Walking a minibinder across the surface of hydroxymyristoyl-ACP dehydratase

The target is hydroxymyristoyl-ACP dehydratase from Gammaproteobacteria, an enzyme of fatty acid synthesis; the sequence used here may be one domain of it.

Target sequence: MTVTNNAASHRISDQHPALPGHFPNRPIVPAVVILSTLFNELADKYPNWQLCGIKKLKLLLPLQANQAFTVSFDDIKNNGLRFKCWIEDPTPMPIEAATPSTLMAEGHLKLKPARV

The binder is a minibinder of 75 residues.

Starting design: GRRLIIRFRGYTFTFPDLDALIRAAAEAGRELPSPEPIDPDAIPFGPEAERRRLLLALASLPADLDDLEIDIVPN

The predicted pose of the binder on its target:
């Protein structure tokens, strides 16, 4: 049995075309780019499911260019799939050198089986 | 095709597909010179104001979009 580590790390380059036009002095990644990354990961990991909606979307922290982030998905239940996005590089606390991640975004996807 | 029906803050907006929503949000974000919080007392009411709030949140700003619901439906 192989448990796939699905926490693929993503980064948006500070050279990304959307960044200089939005915030020239603050390289913050637009939420639409984060959502596009999420949808690509969904299509890759769940090819037999089709996205049919989103409910409950919270954008909790800005993502800076070159900050690594990951996406986690729960199990599919009742054609729903919860997701969370995590920033991987927080500043460590003085006592604990490795804080694993900080919640950046979360929400619920509505899915249906894809037609084949 | 498949269109998006977005319910946000008591209004309903329709986009012809997901790419149209992404392009609209990216376009709205390119019009901002810097990130700023939206002052709700300064922005007029109405569906166009709320559409702009939605697109700006999706473009650049941390936002609680708990009232947001998106359905992707056939034409």

The structures and outcomes below all come from a structure prediction model, not from measurement, and real binding may differ. In the starting model, the binder lies along a target strand and the helix and loops beside it. The binder's Ile70 and Ile72 pair backbone to backbone with target Ile54 and Cys52, and its loop residues Ala63 and Leu65 do the same with target Leu59 and Leu57. From the binder's first helix, Leu18 rests against target Phe39, while Ile22 and Ala25 meet target Val32. Pro35 and Ser60 cover target Phe23. Arg2 hydrogen-bonds to the backbone of target Leu51, and Glu69 and Asp71 form salt bridges with target Lys110.

The first step makes two swaps in the binder, serine 34 to aspartate and serine 60 to alanine. The pair is predicted to leave affinity about where it was, so the starting design remains the incumbent. Ser34, in a loop, only grazed target Phe23, and Asp34 has no steady contact. Ser60, in the second helix, lay against Phe23, whereas Ala60 makes only light contact with Phe23 and His22. Alanine's smaller side chain probably has less to offer the phenylalanine, but the overall effect is close to nil.

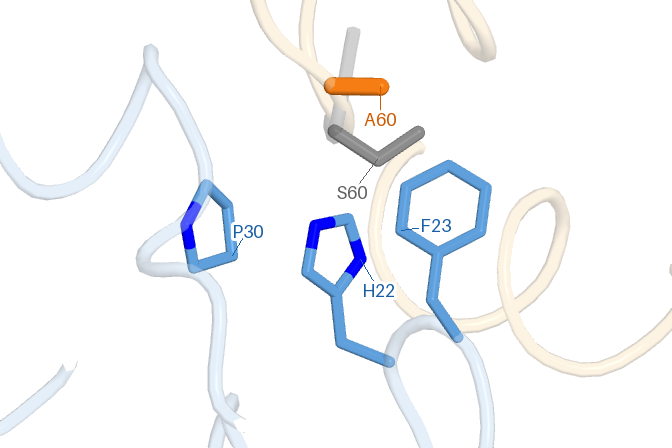
Serine 60 to alanine, near target His22, Phe23 and Pro30, with the old side chain in gray, the new one in orange and the target's residues in blue. Throughout, dashed lines are the polar contacts of just the one model drawn; the text counts only contacts that most of the models share.

The next step swaps leucine 4 to phenylalanine, in the binder's first strand, and alanine 59 to phenylalanine, in its second helix. Together they are predicted to stabilize the complex, and this design becomes the incumbent. Leu4 had no steady target contact; Phe4 lies against target Phe39. Ala59 lightly touched His22, Pro30 and Ala31; Phe59 covers target Val32 and has backbone hydrogen bonds with Ala31 and Val32. A likely reason is that the larger aromatic side chains bury more nonpolar surface, though the step cannot say which swap matters more.

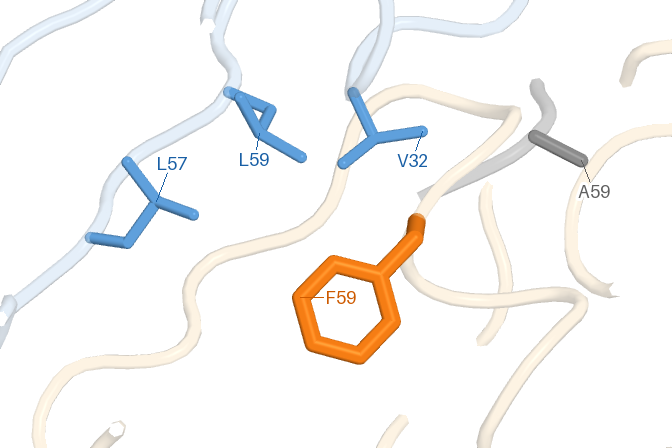
Alanine 59 to phenylalanine, near target Val32, Leu57 and Leu59, with the old binder laid onto the new pose.

Now two swaps fall in the binder's first helix: alanine 26 to proline and arginine 30 to leucine. This variant comes out far behind in the prediction, and the incumbent stays. Ala26 sat against target Ala18 and Pro30, and Pro26 holds neither. Arg30 hydrogen-bonded to the backbone of target Pro20 and covered Gly21 and His22; Leu30 has no steady contact. Leucine's side chain cannot form a hydrogen bond, which may be part of the loss, but the two swaps are not separated.

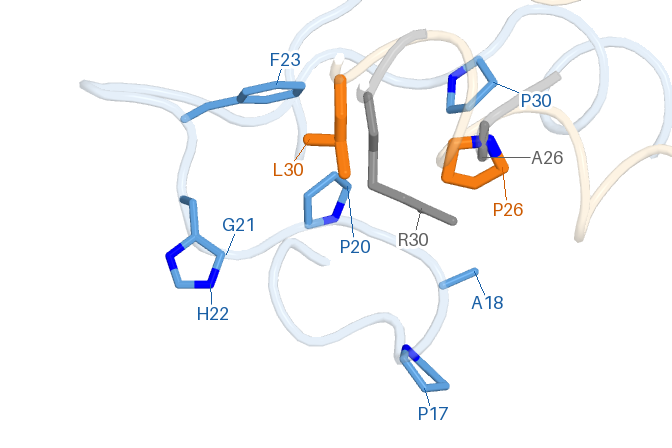
Arginine 30 to leucine and alanine 26 to proline, near target Pro17, Ala18, Pro20, Gly21, His22, Phe23 and Pro30.

The following step swaps leucine 61 to glutamate, in a loop, and glutamate 69 to aspartate, in the third strand. The result is expected to reduce affinity, and the incumbent is kept. Leu61 rested against target Phe23, while Glu61 only brushes Leu59. Asp69, by contrast, gains a salt bridge with target Lys110 where Glu69 had only light contacts, yet the pair still falls behind. A charged side chain is probably a poor partner for the nonpolar ring of Phe23.

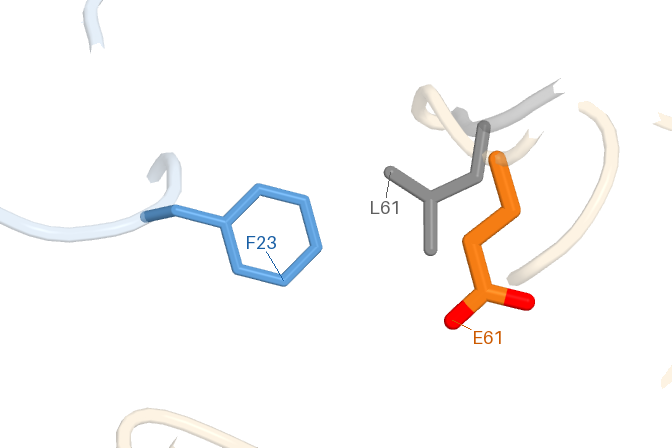
Leucine 61 to glutamate, near target Phe23.

Two tyrosines come in next, at proline 35 and aspartate 66, both loop positions. The prediction is a large loss, so the incumbent stands. Pro35 touched target Phe23, Arg26 and Ile28, and Tyr35 keeps none of these. Tyr66 does lie against target Lys56, where Asp66 had only light contacts with Lys56, Leu57 and Lys58. The whole pose also shifts, and Arg2 loses its hydrogen bond to Leu51. Tyrosine is much bulkier than proline and may not fit the same space, though the shift makes any single cause hard to isolate.

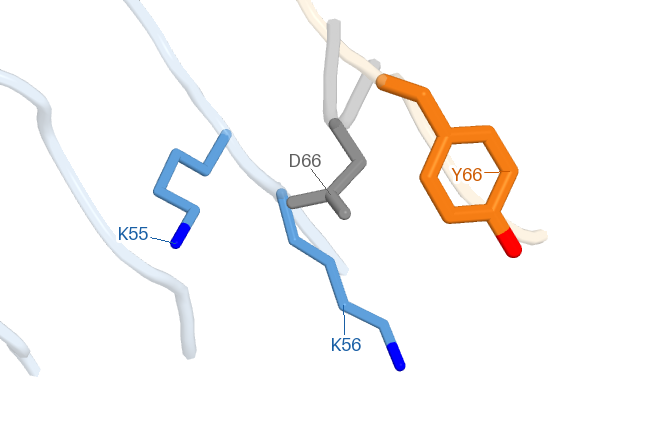
Aspartate 66 to tyrosine, near target Lys55 and Lys56, with the old binder laid onto the new pose.

The next pair is arginine 2 to glutamine, in the first strand, and glycine 29 to alanine, in the first helix. It is predicted to bind more weakly than the incumbent, which is retained. Arg2's hydrogen bond to the backbone of target Leu51 disappears, leaving Gln2 with slight contact to Gln50 and Leu51. Gly29 had only light contact with His22 and Phe23, and Ala29 has none that is steady. Glutamine is shorter than arginine and uncharged, so it may simply not reach as well.

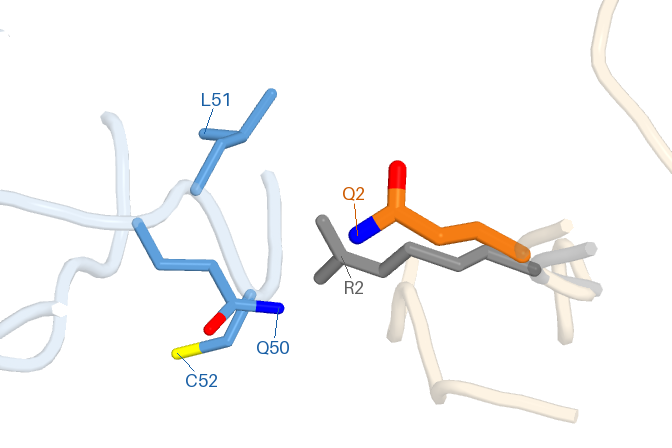
Arginine 2 to glutamine, near target Gln50, Leu51 and Cys52.

Here isoleucine 22 becomes leucine, in the first helix, and leucine 65 becomes methionine, in a loop. The variant comes out behind in the prediction and is not carried forward. Leu22 still covers target Val32 and Val33, as Ile22 did. Met65 keeps the backbone hydrogen bond and the contact with target Leu57, and adds one with Leu59. The local contacts therefore do not explain the loss; what disappears lies elsewhere, including Leu18 against target Leu35 and Pro35 against Ile28.

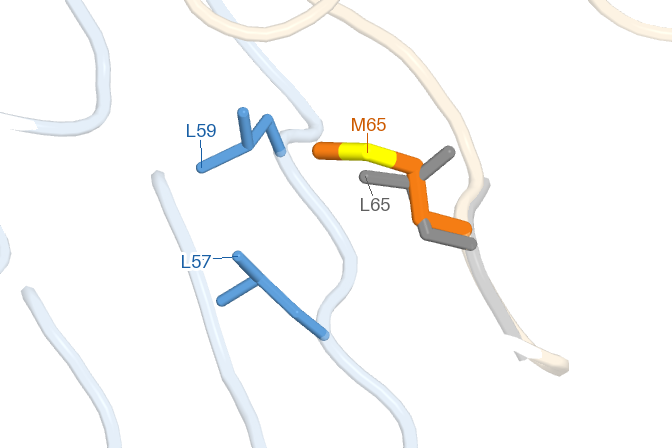
Leucine 65 to methionine, near target Leu57 and Leu59.

Two more loop positions follow, with leucine 32 to glutamate and proline 62 to valine. They are predicted to destabilize the complex severely, and the incumbent is unchanged. Leu32 sat against target Phe23, and Glu32 has no steady contact. Pro62 lay against target Leu61 and Pro62, while Val62 makes only faint contact along Leu59 to Pro62. As at position 61, a charge facing Phe23 is a plausible problem, but Pro62 changes at the same time.

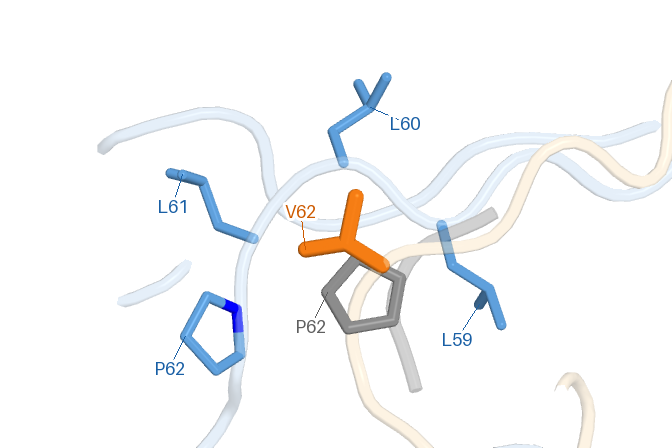
Proline 62 to valine, near target Leu59, Leu60, Leu61 and Pro62.

The next step takes phenylalanine 4 to methionine and aspartate 71 to serine, the latter in the third strand. A predicted loss follows, and the incumbent holds. Phe4 gives up target Phe39, since Met4 has no steady contact. Asp71 had a salt bridge with target Lys110; Ser71 only skims Cys52 and Gly53. Serine carries no charge to pair with the lysine, and methionine lacks an aromatic ring to set against Phe39. Either change could contribute.

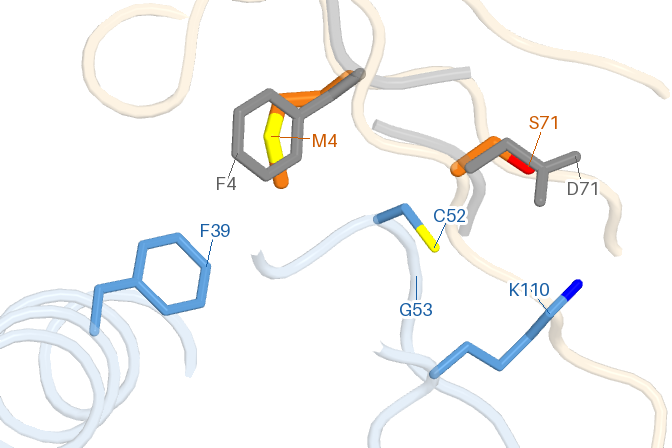
Aspartate 71 to serine and phenylalanine 4 to methionine, near target Phe39, Cys52, Gly53 and Lys110.

Arginine 2 is swapped again, this time to asparagine, together with isoleucine 22 to methionine. The pair is expected to reduce affinity, so neither swap is kept. Asn2 loses the hydrogen bond to the backbone of Leu51 and has no steady contact at all. Met22 still rests on target Val32 and Val33, just as Ile22 did. The visible local loss is thus at position 2, where asparagine is shorter than arginine and has no charge.

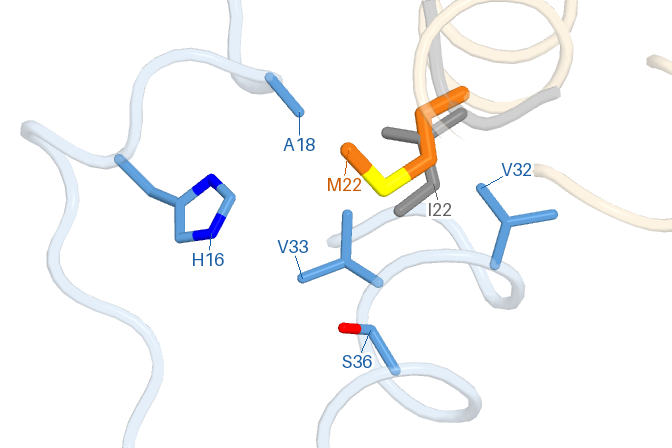
Isoleucine 22 to methionine, near target His16, Ala18, Val32, Val33 and Ser36.

Two loop aspartates change next: aspartate 64 to alanine and aspartate 66 to methionine. This design is predicted to bind more weakly, and the incumbent remains. Asp64 lay against target Lys58, but Ala64 only grazes Leu59. Met66 has slight contact with Leu57 and Lys58, much as Asp66 did, though without Lys56. Both swaps remove negative charge close to target lysines, which may weaken the attraction there.

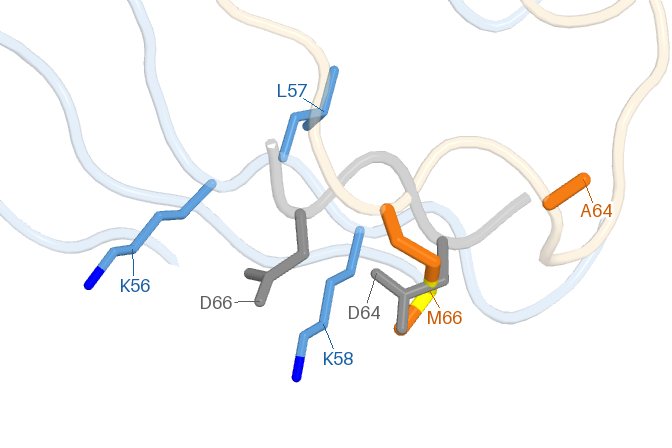
Aspartate 66 to methionine and aspartate 64 to alanine, near target Lys56, Leu57 and Lys58.

The next swaps are leucine 68 to glutamate, in a loop, and isoleucine 72 to threonine, in the third strand. The variant falls behind in the prediction, leaving the incumbent in place. The pose shifts. Glu68 trades its backbone pairing with target Lys56 for one with Ile54, and leaves Leu57 to lie against Ile54. Ile72 covered Leu51, Cys52 and Gly53 and paired with the Cys52 backbone; Thr72 has only a hydrogen bond to Gln50. Threonine is smaller and more polar than isoleucine, so it probably covers this nonpolar stretch less well.

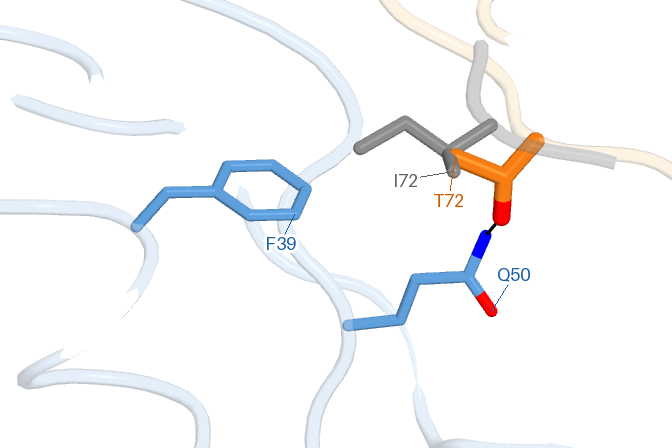
Isoleucine 72 to threonine, near target Phe39 and Gln50, with the old binder laid onto the new pose.

Now leucine 54 becomes lysine, in the second helix, and leucine 61 becomes valine. The pair is predicted to stabilize the complex, and the design carrying both becomes the incumbent. Position 54 has no steady target contact before or after. Val61 loses Leu61's contact with target Phe23 and only brushes Leu59. The local contacts do not account for the gain. Elsewhere Phe59 now reaches target Leu57, Pro62 reaches Leu60 and Ile72 reaches Phe39, while some other contacts are lost.

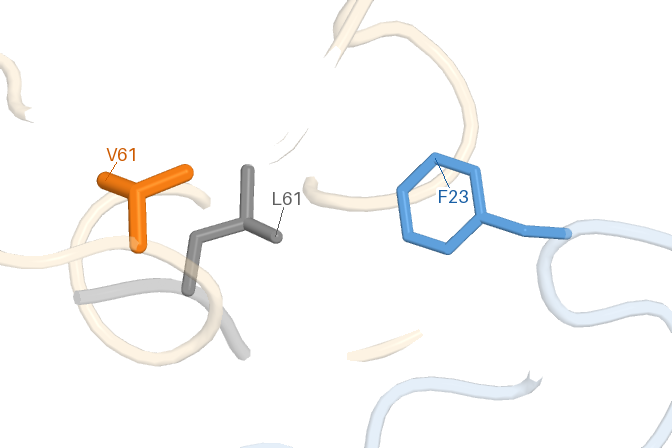
Leucine 61 to valine, near target Phe23.

The third strand is changed twice in the next step, with isoleucine 70 to alanine and isoleucine 72 to tyrosine. A large predicted loss results, and the incumbent stays. Ile70 paired with the backbone of target Ile54 and covered its side chain; Ile72 paired with Cys52 and lay against Phe39, Leu51, Cys52 and Gly53. For the variant, the model offers no placement reliable enough to read contacts from. One possible reason is size: alanine is too small, and tyrosine too large, to replace isoleucine here.

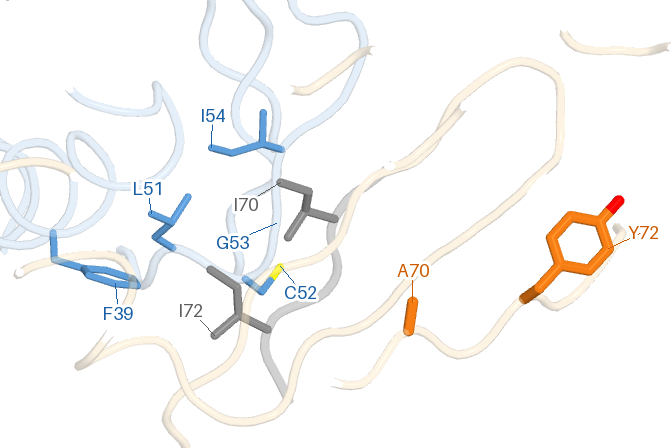
Isoleucine 72 to tyrosine and isoleucine 70 to alanine, near target Phe39, Leu51, Cys52, Gly53 and Ile54, with the variant laid onto the earlier design's pose.

Arginine 2 to tyrosine and phenylalanine 59 to threonine come next. Together they are predicted to bind far more weakly, so the incumbent is kept. Arg2 now rested against target Phe39; Tyr2 instead hydrogen-bonds to Gln50 and lies against it. Phe59 covered Val32 and Leu57 and paired with the Ala31 backbone. Thr59 turns to His22 and Phe23, with its own backbone hydrogen-bonded to His22. Small, polar threonine probably cannot replace the nonpolar surface phenylalanine buried.

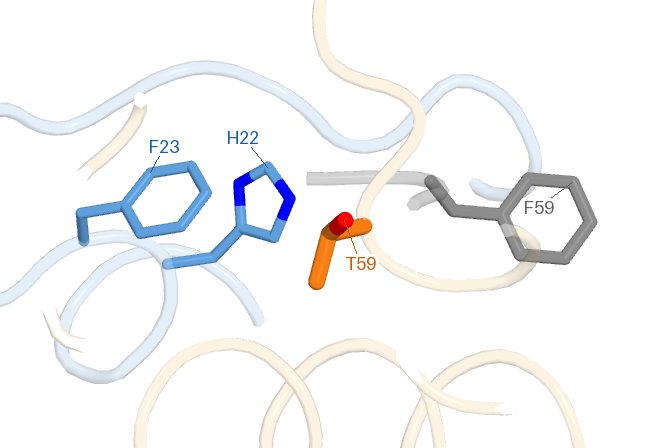
Phenylalanine 59 to threonine, near target His22 and Phe23, with the old binder laid onto the new pose.

The next step swaps alanine 63 to leucine and leucine 65 to isoleucine, both in the loop that runs beside the target strand. The variant comes out ahead in the prediction and replaces the incumbent. Leu63 keeps the backbone pairing with target Leu59. Ile65 loses its backbone hydrogen bond with Leu57 and only lightly touches Leu57 and Lys58. These local contacts do not explain the gain. Elsewhere, Ala26 regains target Pro30 and Pro35 regains Arg26 and Ile28, while Phe59 loses its contact with Val32.

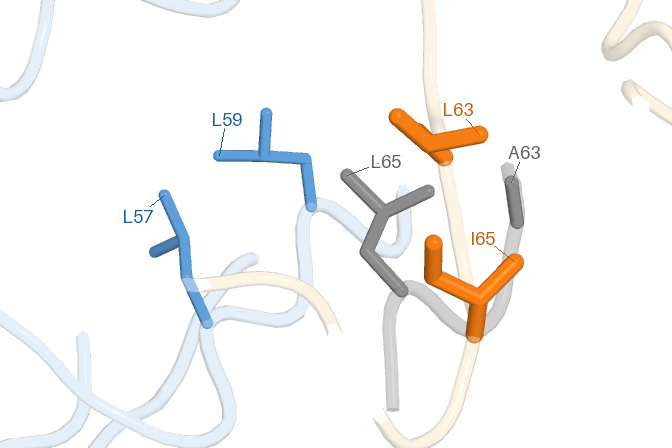
Alanine 63 to leucine and leucine 65 to isoleucine, near target Leu57 and Leu59.

That incumbent is the best design overall, and it is predicted to bind far more tightly than the start. It carries Phe4, Lys54, Leu61 replaced by Val61, Phe59, Leu63 and Ile65.

Final design: GRRFIIRFRGYTFTFPDLDALIRAAAEAGRELPSPEPIDPDAIPFGPEAERRRKLLALFSVPLDIDDLEIDIVPN

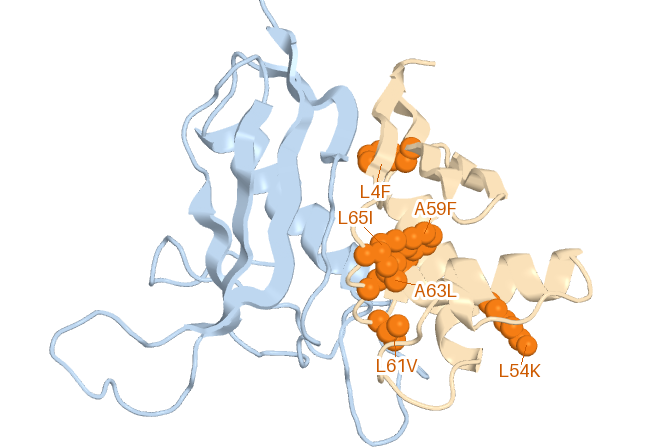
The whole final complex, with the target in pale blue, the binder in pale orange and the side chains that differ from the start as orange spheres.

What does this target want from a binder, as far as the predictions go? They favor a third strand with isoleucine at 70 and 72, pairing with target Ile54 and Cys52 and covering the nonpolar surface around them. Threonine or tyrosine at 72 falls behind, each time alongside another swap. They also favor large nonpolar side chains near the target helix: Phe4 against Phe39, and Phe59 near Val32. Ile22 is best left alone, since leucine and methionine both come in behind despite keeping its contacts, though neither was tried by itself.

Around target Phe23, the predictions favor nonpolar residues, with Leu32, Pro35 and Val61 all touching it in the final model. Glutamate at 32 or 61 is best avoided. Arg2 and Arg30 appear to earn their places through hydrogen bonds to the target's backbone, at Leu51 and Pro20. Glutamine, asparagine and tyrosine at position 2 all fall behind, again always in company.

Near target Lys58, negative charge is favored, and Asp64 and Asp66 both form salt bridges with it in the final model. The case for charge opposite Lys110 is weaker: an added salt bridge there did not rescue its variant, and the final model shows no such contact. Finally, the gains that came with Val61, Lys54, Leu63 and Ile65 are not explained by their own contacts, so they are better treated as predicted results to test than as rules.